Substitutions in a nanobody designed against Caballeronia YoeB

The target was the putative mRNA interferase YoeB from Caballeronia: MMARGVKFLMPSWSDYHQWRGSDAKIFEKLTGLINECCRSPFTGTGKPEPLKRERAWSRRIDDRNRLVYGVTDDHLVIVRCRGHYADT

The starting binder was a nanobody (VHH): QVQLVESGGGLVQAGGSLRLSCAASGFISSNALMAWFRRAPGKEREFVAYIGWSSGITEYTDSVKGRFTISRDHAKNTVSLQMNSLRPEDTAVYYCAKFWLEDGRYYGYWGQGTRVTVSA

This is the structural model for those sequences.
Amino acid sequence: MMARGVKFLMPSWSDYHQWRGSDAKIFEKLTGLINECCRSPFTGTGKPEPLKRERAWSRRIDDRNRLVYGVTDDHLVIVRCRGHYADT
Amino acid sequence: QVQLVESGGGLVQAGGSLRLSCAASGFISSNALMAWFRRAPGKEREFVAYIGWSSGITEYTDSVKGRFTISRDHAKNTVSLQMNSLRPEDTAVYYCAKFWLEDGRYYGYWGQGTRVTVSA
């Protein structure tokens, strides 16, 4: 079984649920990216790019929002899933 | 203070082989993902391969599948990358990396890199 679990770091959990309740298009895109990252964390859609911070990656949700995540042996770690900021 | 030290880089002709090694000087968490990335001149670092420290599950970028093999050795606290059928486009500095969760926080660490040059 090749499933990787998903862990949300606070406050990403809150942002995830806000999208779920407020914007179906963004939520559908976000959940699709999360599922893809669980299988292929470093390649694929949303233009996976390393942040200048050495340990995290991002994928584009839309012009204003990014999925920022890390990867461990057994989890995809959701660091942020709302907002867009300068790459660091 | 965890450190990762890569070794095994060098100059090799196309079609040749190299084996890179990454030695960790400290504890590696059971949830750690160990990985190799590379940076070719003028480019961003790109993923090459990873291995789960505990699970042993591996993944490779498409351009190296069938040519590169990542492995780990718990007793020696090392990760290795066997690179066969090398091509000039594999020329890069290769970095070992470790990513893990500890106390609800996500961490990553990178080695200094080892240079691989593949001549035509």

The modelled site included two target loops, around Phe42 and Asp73, and strands carrying Arg55, Trp57, Val71 and Val77. The nanobody met it with all three CDR loops and with framework residues Phe37 and Phe47. Numbering is sequential along each chain, not an antibody scheme. All structures and changes in binding here were computed; none was measured. Each variant was built on, and compared with, the current lead, initially the starting design.

The first variant was Tyr50Asn/Phe99Asp. In CDR2, Tyr50 hydrogen-bonded to target Arg4 and rested against Pro41 and Phe42, while Phe99 in CDR3 grazed target Arg55, Val71 and Thr72. Predicted binding was weaker. Asn50 hardly reached target Arg4 and Phe42, Asp99 gained nothing, and binder Ser54 lost its backbone hydrogen bond to target Asp73. A new salt bridge from binder Glu59 to target Arg4 apparently could not make up for the missing aromatic packing.

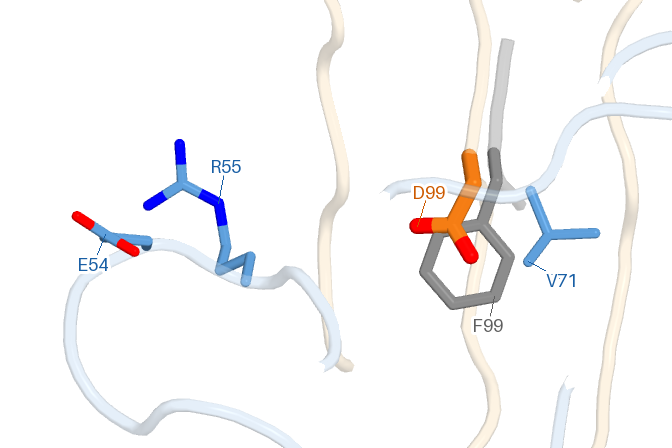
Phe99Asp near target Glu54, Arg55 and Val71, with the old side chain gray, the new one orange and target residues blue. These views use one predicted model apiece and draw its polar contacts as dashes; the text counts only contacts that most of the models share.

Gly52Arg/Ser55Asn changed CDR2 beside target Asp73, which Gly52 brushed and Ser55 held through backbone and side-chain hydrogen bonds. The pair was predicted to diminish binding sharply. No reliable pose emerged, so the new contacts were unknown. Arginine may have crowded the loop, or asparagine may have failed to reproduce the short reach of the serine hydroxyl.

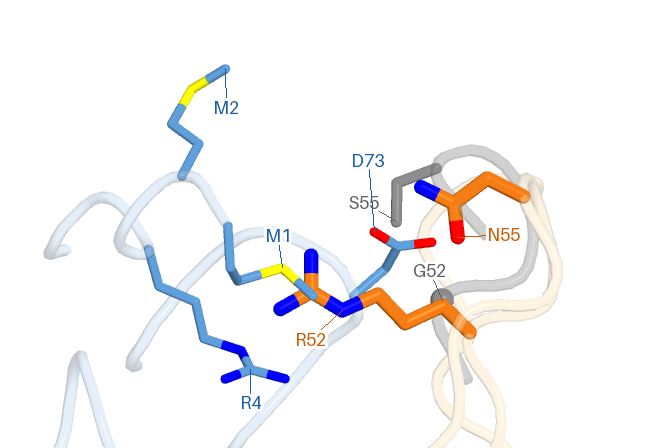
Gly52Arg/Ser55Asn with target Met1, Met2, Arg4 and Asp73.

Leu33Thr/Ser54Gly/Gly108Ser altered every CDR. Leu33 in CDR1 lay against target Phe42, Val71 and Thr72, the Ser54 backbone bonded to target Asp73, and Gly108 in CDR3 skimmed target Arg55. Expected affinity fell steeply, and the binder could not be placed with confidence. Shortening the leucine plausibly cost hydrophobic contact, though a more flexible CDR2 or the new serine could have contributed.

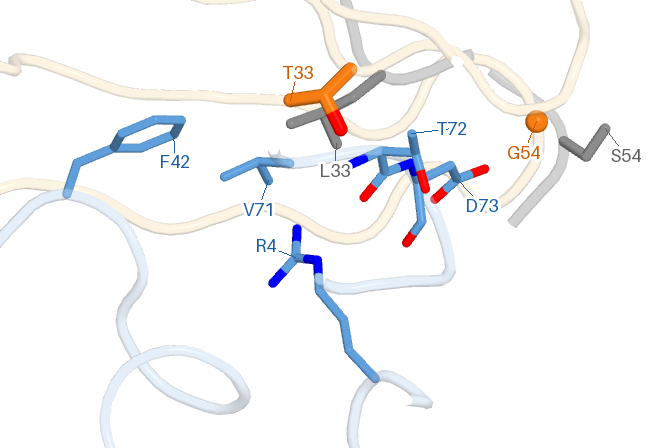
Leu33Thr/Ser54Gly with target Phe42, Val71, Thr72 and Asp73.

Asp103Asn/Tyr106Trp/Gly108Ala stayed within CDR3. Asp103 had no lasting contact, and Gly108 only a marginal one. Tyr106 hydrogen-bonded to the target backbone at Arg55 and Val71 and covered Gly70, Val71, Thr72 and Val77. Predicted binding was essentially unchanged. Trp106 kept the bond to target Val71 and spread toward Ala56 and Trp57, while binder Phe99 gained contact with target Phe42. One aromatic seemed to stand in for another, but the variant was not adopted.

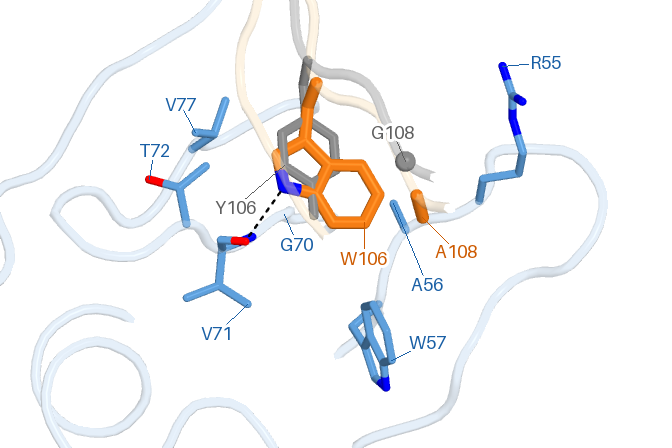
Tyr106Trp/Gly108Ala with target Arg55, Ala56, Trp57 and Val71.

Gly52Asp/Gly108Asn replaced the glycines lying lightly against target Asp73 and Arg55, respectively. This was expected to reduce affinity greatly, and it gave no trustworthy pose. Repulsion between Asp52 and target Asp73 was possible, but the oppositely charged arginine had also appeared in a much weaker prediction, making lack of room at position 52 the simpler guess.

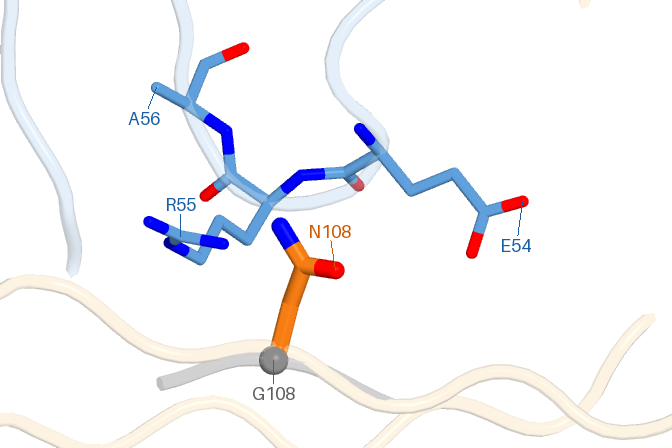
Gly108Asn overlaid on the earlier design's pose, with target Glu54, Arg55 and Ala56.

In Ser29Leu/Leu101Ile, the CDR1 serine had no stable target contact, and the CDR3 leucine leaned on target Lys7 and Val77. Expected affinity stayed about level, so the current lead remained. Leu29 found no partner, while Ile101 kept the leucine's contacts and added target Thr72, consistent with an even exchange of similar hydrophobic side chains.

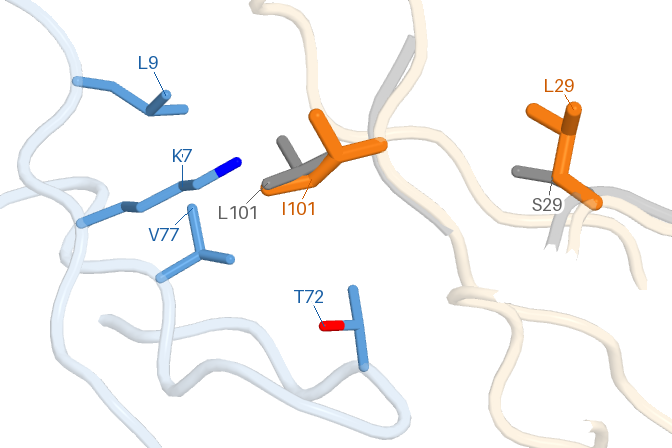
Ser29Leu/Leu101Ile with target Lys7, Leu9, Thr72 and Val77.

Gly52His/Ser55Arg/Leu101Tyr enlarged two residues facing target Asp73, along with the leucine on target Lys7 and Val77. Predicted binding was much weaker, with no dependable model of the complex. Although arginine can pair with aspartate, the close approach of CDR2 may have left no space for it or for histidine. The tyrosine's effect could not be separated.

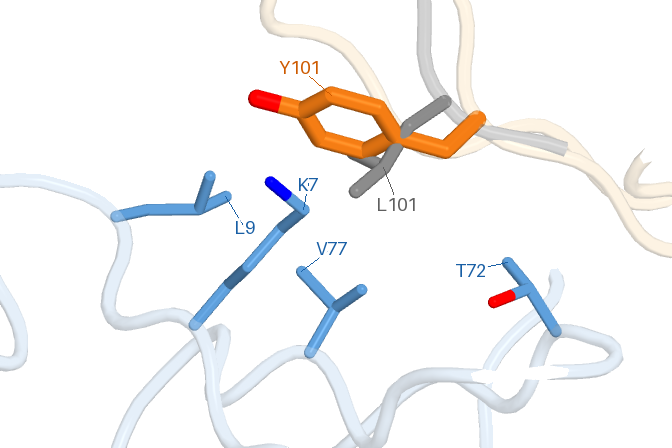
Leu101Tyr with target Lys7, Leu9, Thr72 and Val77.

Leu33Asn/Tyr106Trp changed the leucine spanning target Phe42, Val71 and Thr72 and the tyrosine bonded to the target backbone. It was predicted to diminish binding severely, and the pose was uncertain. Because Trp106 had been tolerated earlier, suspicion fell on Asn33, a polar amide likely to sit poorly against phenylalanine and valine.

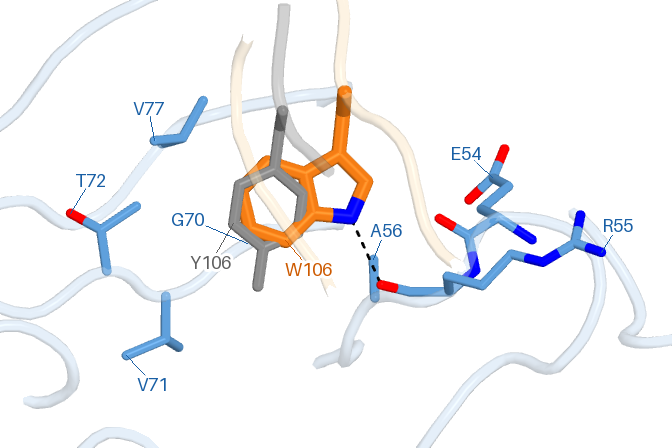
Tyr106Trp with target Arg55, Gly70, Val71, Thr72 and Val77.

Asn31Tyr/Ala32Arg involved CDR1 neighbours. Asn31 shared a backbone-to-backbone hydrogen bond with target Asp73, which Ala32 just touched. The variant was expected to reduce affinity. Tyr31 nevertheless preserved the bond and added packing against target Asp74, while Arg32 remained marginal. These contacts did not explain the loss.

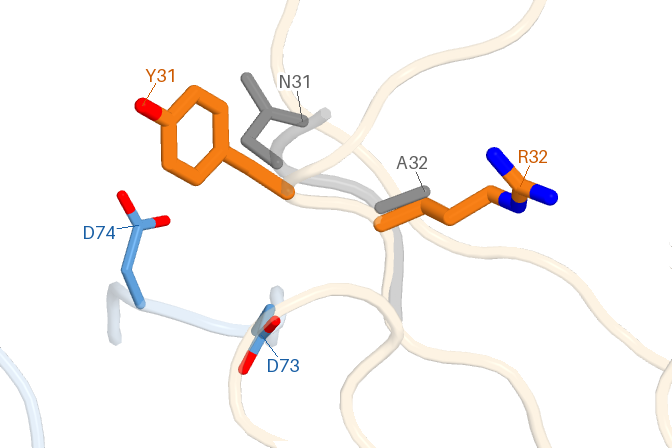
Asn31Tyr/Ala32Arg with target Asp73 and Asp74.

Phe99Arg/Gly108Thr replaced two residues that grazed target Arg55, with Phe99 also near target Val71 and Thr72. Predicted binding dropped heavily, and no convincing pose was found. Position 99 had now carried either charge in a weaker prediction, hinting that it preferred a nonpolar residue, though neither substitution was tested alone.

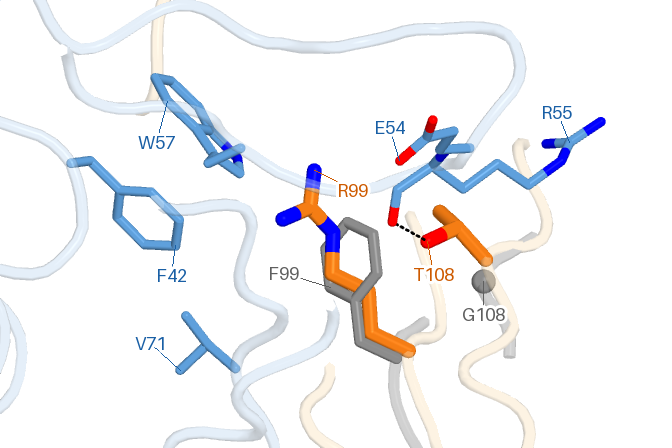
Phe99Arg/Gly108Thr with target Phe42, Arg55, Trp57 and Val71.

Ser54Arg/Gly108Gln exchanged the serine whose backbone bonded to target Asp73 and the glycine beside target Arg55. It was predicted to boost binding and became the current lead. Arg54 retained the backbone bond, which needs no particular side chain. Gln108 packed against target Arg55 and hydrogen-bonded to its backbone, and binder Phe99 settled onto target Phe42. Glutamine's reach offered a likely explanation, although Arg54 could also have helped near the acidic target loop.

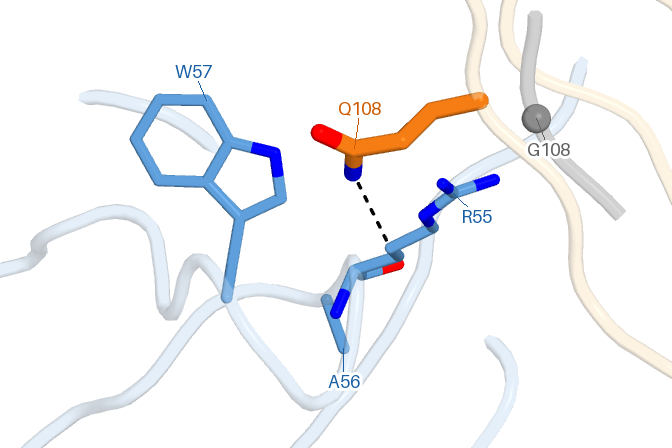
Gly108Gln with target Arg55, Ala56 and Trp57.

Ala32Ser/Tyr50Arg/Tyr106Arg came next. Ala32 skimmed target Asp73, and Tyr50 engaged target Arg4, Pro41 and Phe42. Tyr106 now covered target Ala56, Gly70, Val71 and Thr72, bonding to the Val71 backbone. The combination was expected to enhance affinity, and all three substitutions were carried forward. Arg106 bonded to the target backbone at Glu54 and Arg55 and lay along Val77 and Val79. Arg50 stayed on target Phe42 and bonded to the backbone of target Arg39, but approached the like-charged target Arg4. Binder Glu59 gained a bond to target Ser40, while binder Trp53 lost one to target Asp73. Arginine's ability to donate hydrogen bonds to backbone carbonyls may have outweighed those costs.

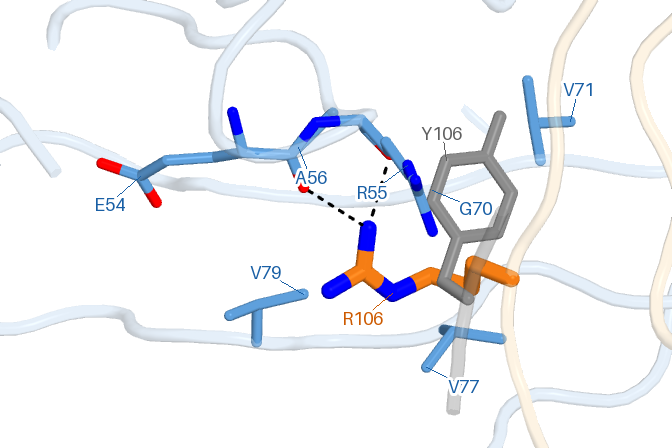
Tyr106Arg with target Glu54, Arg55, Val77 and Val79.

Trp53Lys/Phe99Val/Arg106Leu replaced a CDR2 tryptophan lightly touching target Asp73, the phenylalanine now on target Phe42 and Trp57, and the arginine bonded to target Glu54 and Arg55. Predicted binding was far weaker. Val99 contacted target Val71 instead of the aromatics, Leu106 packed without hydrogen bonding, and Lys53 stayed peripheral. Binder Asn31 lost its bond to target Asp73, and binder Leu33 left target Phe42. These scattered losses probably outweighed a new salt bridge from binder Arg50 to target Asp73.

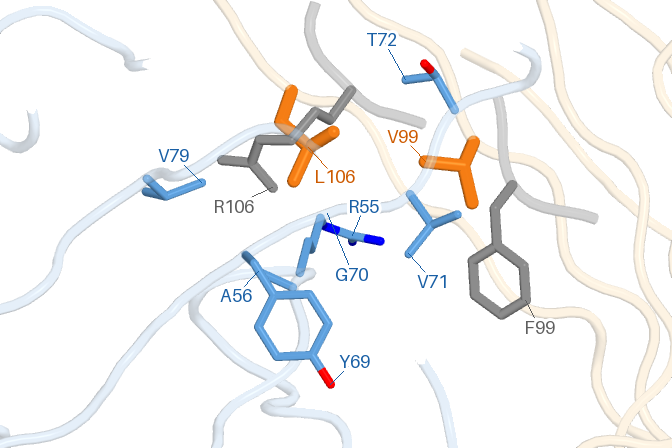
Phe99Val/Arg106Leu with target Ala56, Gly70, Val71 and Val79.

Ser55Arg/Arg106Lys changed the serine holding target Asp73 and the arginine reaching the target backbone at Glu54 and Arg55. Expected affinity was greatly reduced, and the binder's placement was unresolved. The serine hydroxyl may have been missed again, and lysine, despite keeping the charge, lacks arginine's broad array of hydrogen-bond donors.

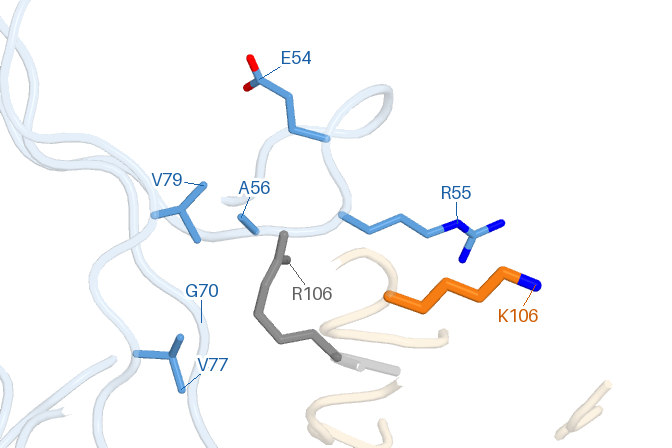
Arg106Lys with target Glu54, Arg55, Val77 and Val79.

In Leu33Arg/Glu59Trp, the leucine had sat against target Phe42 and Val71 through Asp73, and the CDR2 glutamate had bonded to target Ser40. The pair was predicted to diminish binding drastically, leaving no credible pose. A third polar replacement for Leu33 fitted the idea of a hydrophobic requirement there, though losing the glutamate might also have mattered.

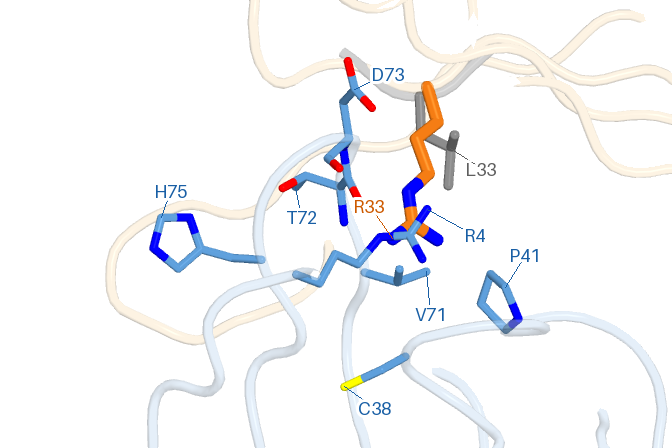
Leu33Arg overlaid on the earlier design's pose, with target Pro41, Val71, Thr72 and Asp73.

Arg50Tyr/Gln108Trp restored one aromatic and introduced another. Arg50 had contacted target Arg39 and Phe42 close to target Arg4, and Gln108 by now only rested against target Arg55. Predicted binding was stronger, making this the current lead. Tyr50 kept the bond to the target Arg39 backbone and covered Pro41 and Phe42. Trp108 spread across target Leu51, Lys52, Arg55 and Trp57. Binder Trp53 regained its bond to target Asp73, although some packing elsewhere was lost. Relief of charge repulsion and the broad indole surface could both have contributed.

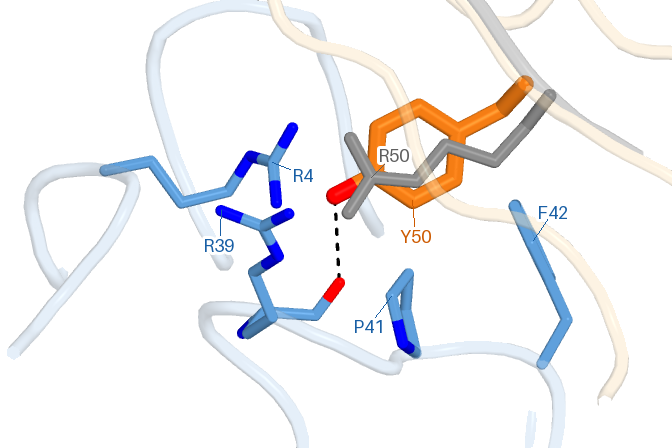
Arg50Tyr with target Arg4, Arg39, Pro41 and Phe42.

Phe99Leu/Trp100Ser altered adjacent CDR3 aromatics, the first lying on target Phe42 and Trp57 and the second brushing target Thr72. This was expected to reduce affinity substantially. Leu99 kept target Phe42 but lost Trp57, and binder Tyr50 and Trp53 lost their hydrogen bonds to the target. Leucine was perhaps too small to bridge both rings, and Trp100 may have supported the loop's shape.

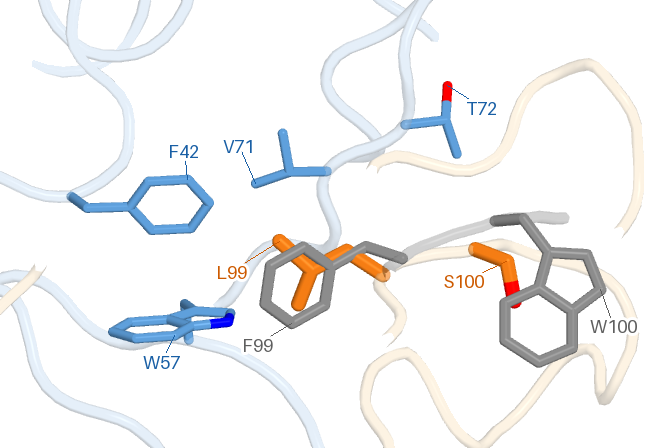
Phe99Leu/Trp100Ser with target Phe42, Trp57, Val71 and Thr72.

Ser32Tyr/Ser55Gly replaced two serines at target Asp73, the first in glancing contact and the second hydrogen-bonded. Predicted binding weakened greatly, and no pose could be trusted. Glycine cannot crowd a site, so loss of the hydroxyl was the explanation that best fitted all the Ser55 replacements, although the bulky Tyr32 could have shared the blame.

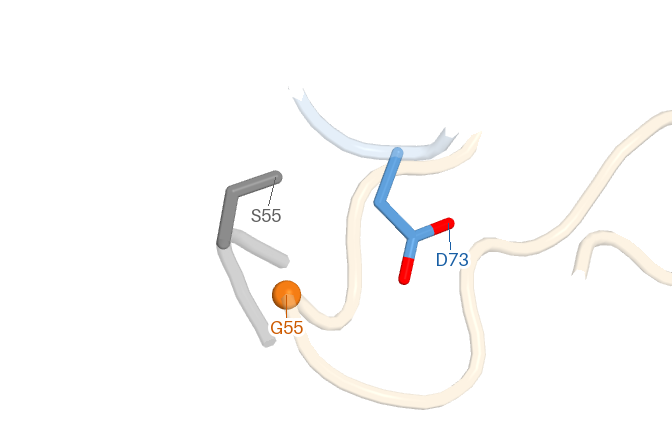
Ser55Gly with target Asp73.

The best design was therefore the Arg50Tyr/Gln108Trp variant, which differed from the start by Ala32Ser/Ser54Arg/Tyr106Arg/Gly108Trp. Its predicted binding was far stronger than the starting design's, and its interface was modelled with confidence.

Its sequence was: QVQLVESGGGLVQAGGSLRLSCAASGFISSNSLMAWFRRAPGKEREFVAYIGWRSGITEYTDSVKGRFTISRDHAKNTVSLQMNSLRPEDTAVYYCAKFWLEDGRRYWYWGQGTRVTVSA

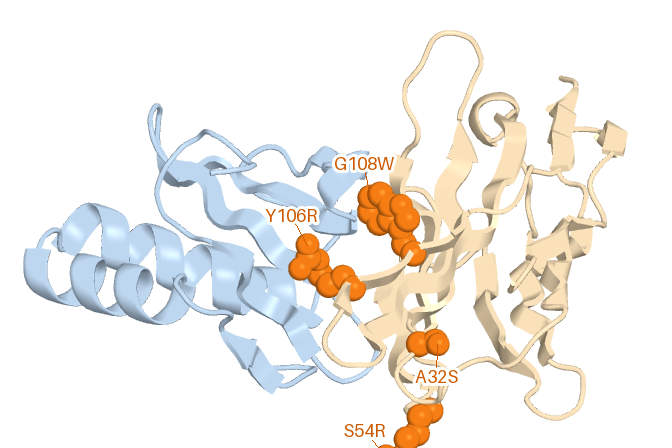
The whole final complex, with the target pale blue, the binder pale orange and side chains that differ from the start as orange spheres.

Overall, the predictions favored a hydrophobic core around target Phe42 and Trp57, supplied by binder Leu33, Phe37, Phe47, Tyr50 and Phe99. Beside it, they favored holding target Asp73 with the backbones of binder residues 31, 53, 54 and 55 and the hydroxyl of Ser55. In CDR3, the preferred combination had an aliphatic residue at 101 against target Val77, arginine at 106 to reach the target backbone at Glu54 and Arg55, and tryptophan at 108 to cover the patch around target Leu51 and Trp57. Binder Glu59 added a salt bridge to target Arg39 and a hydrogen bond to target Ser40.

The predictions disfavored variants with a polar residue at binder position 33, a larger residue in place of Gly52, any tested replacement of Ser55 or Phe99, or leucine or lysine at 106. Placing positive charges near target Asp73 was no dependable shortcut. Since substitutions always came in groups, each of these preferences remained an inference.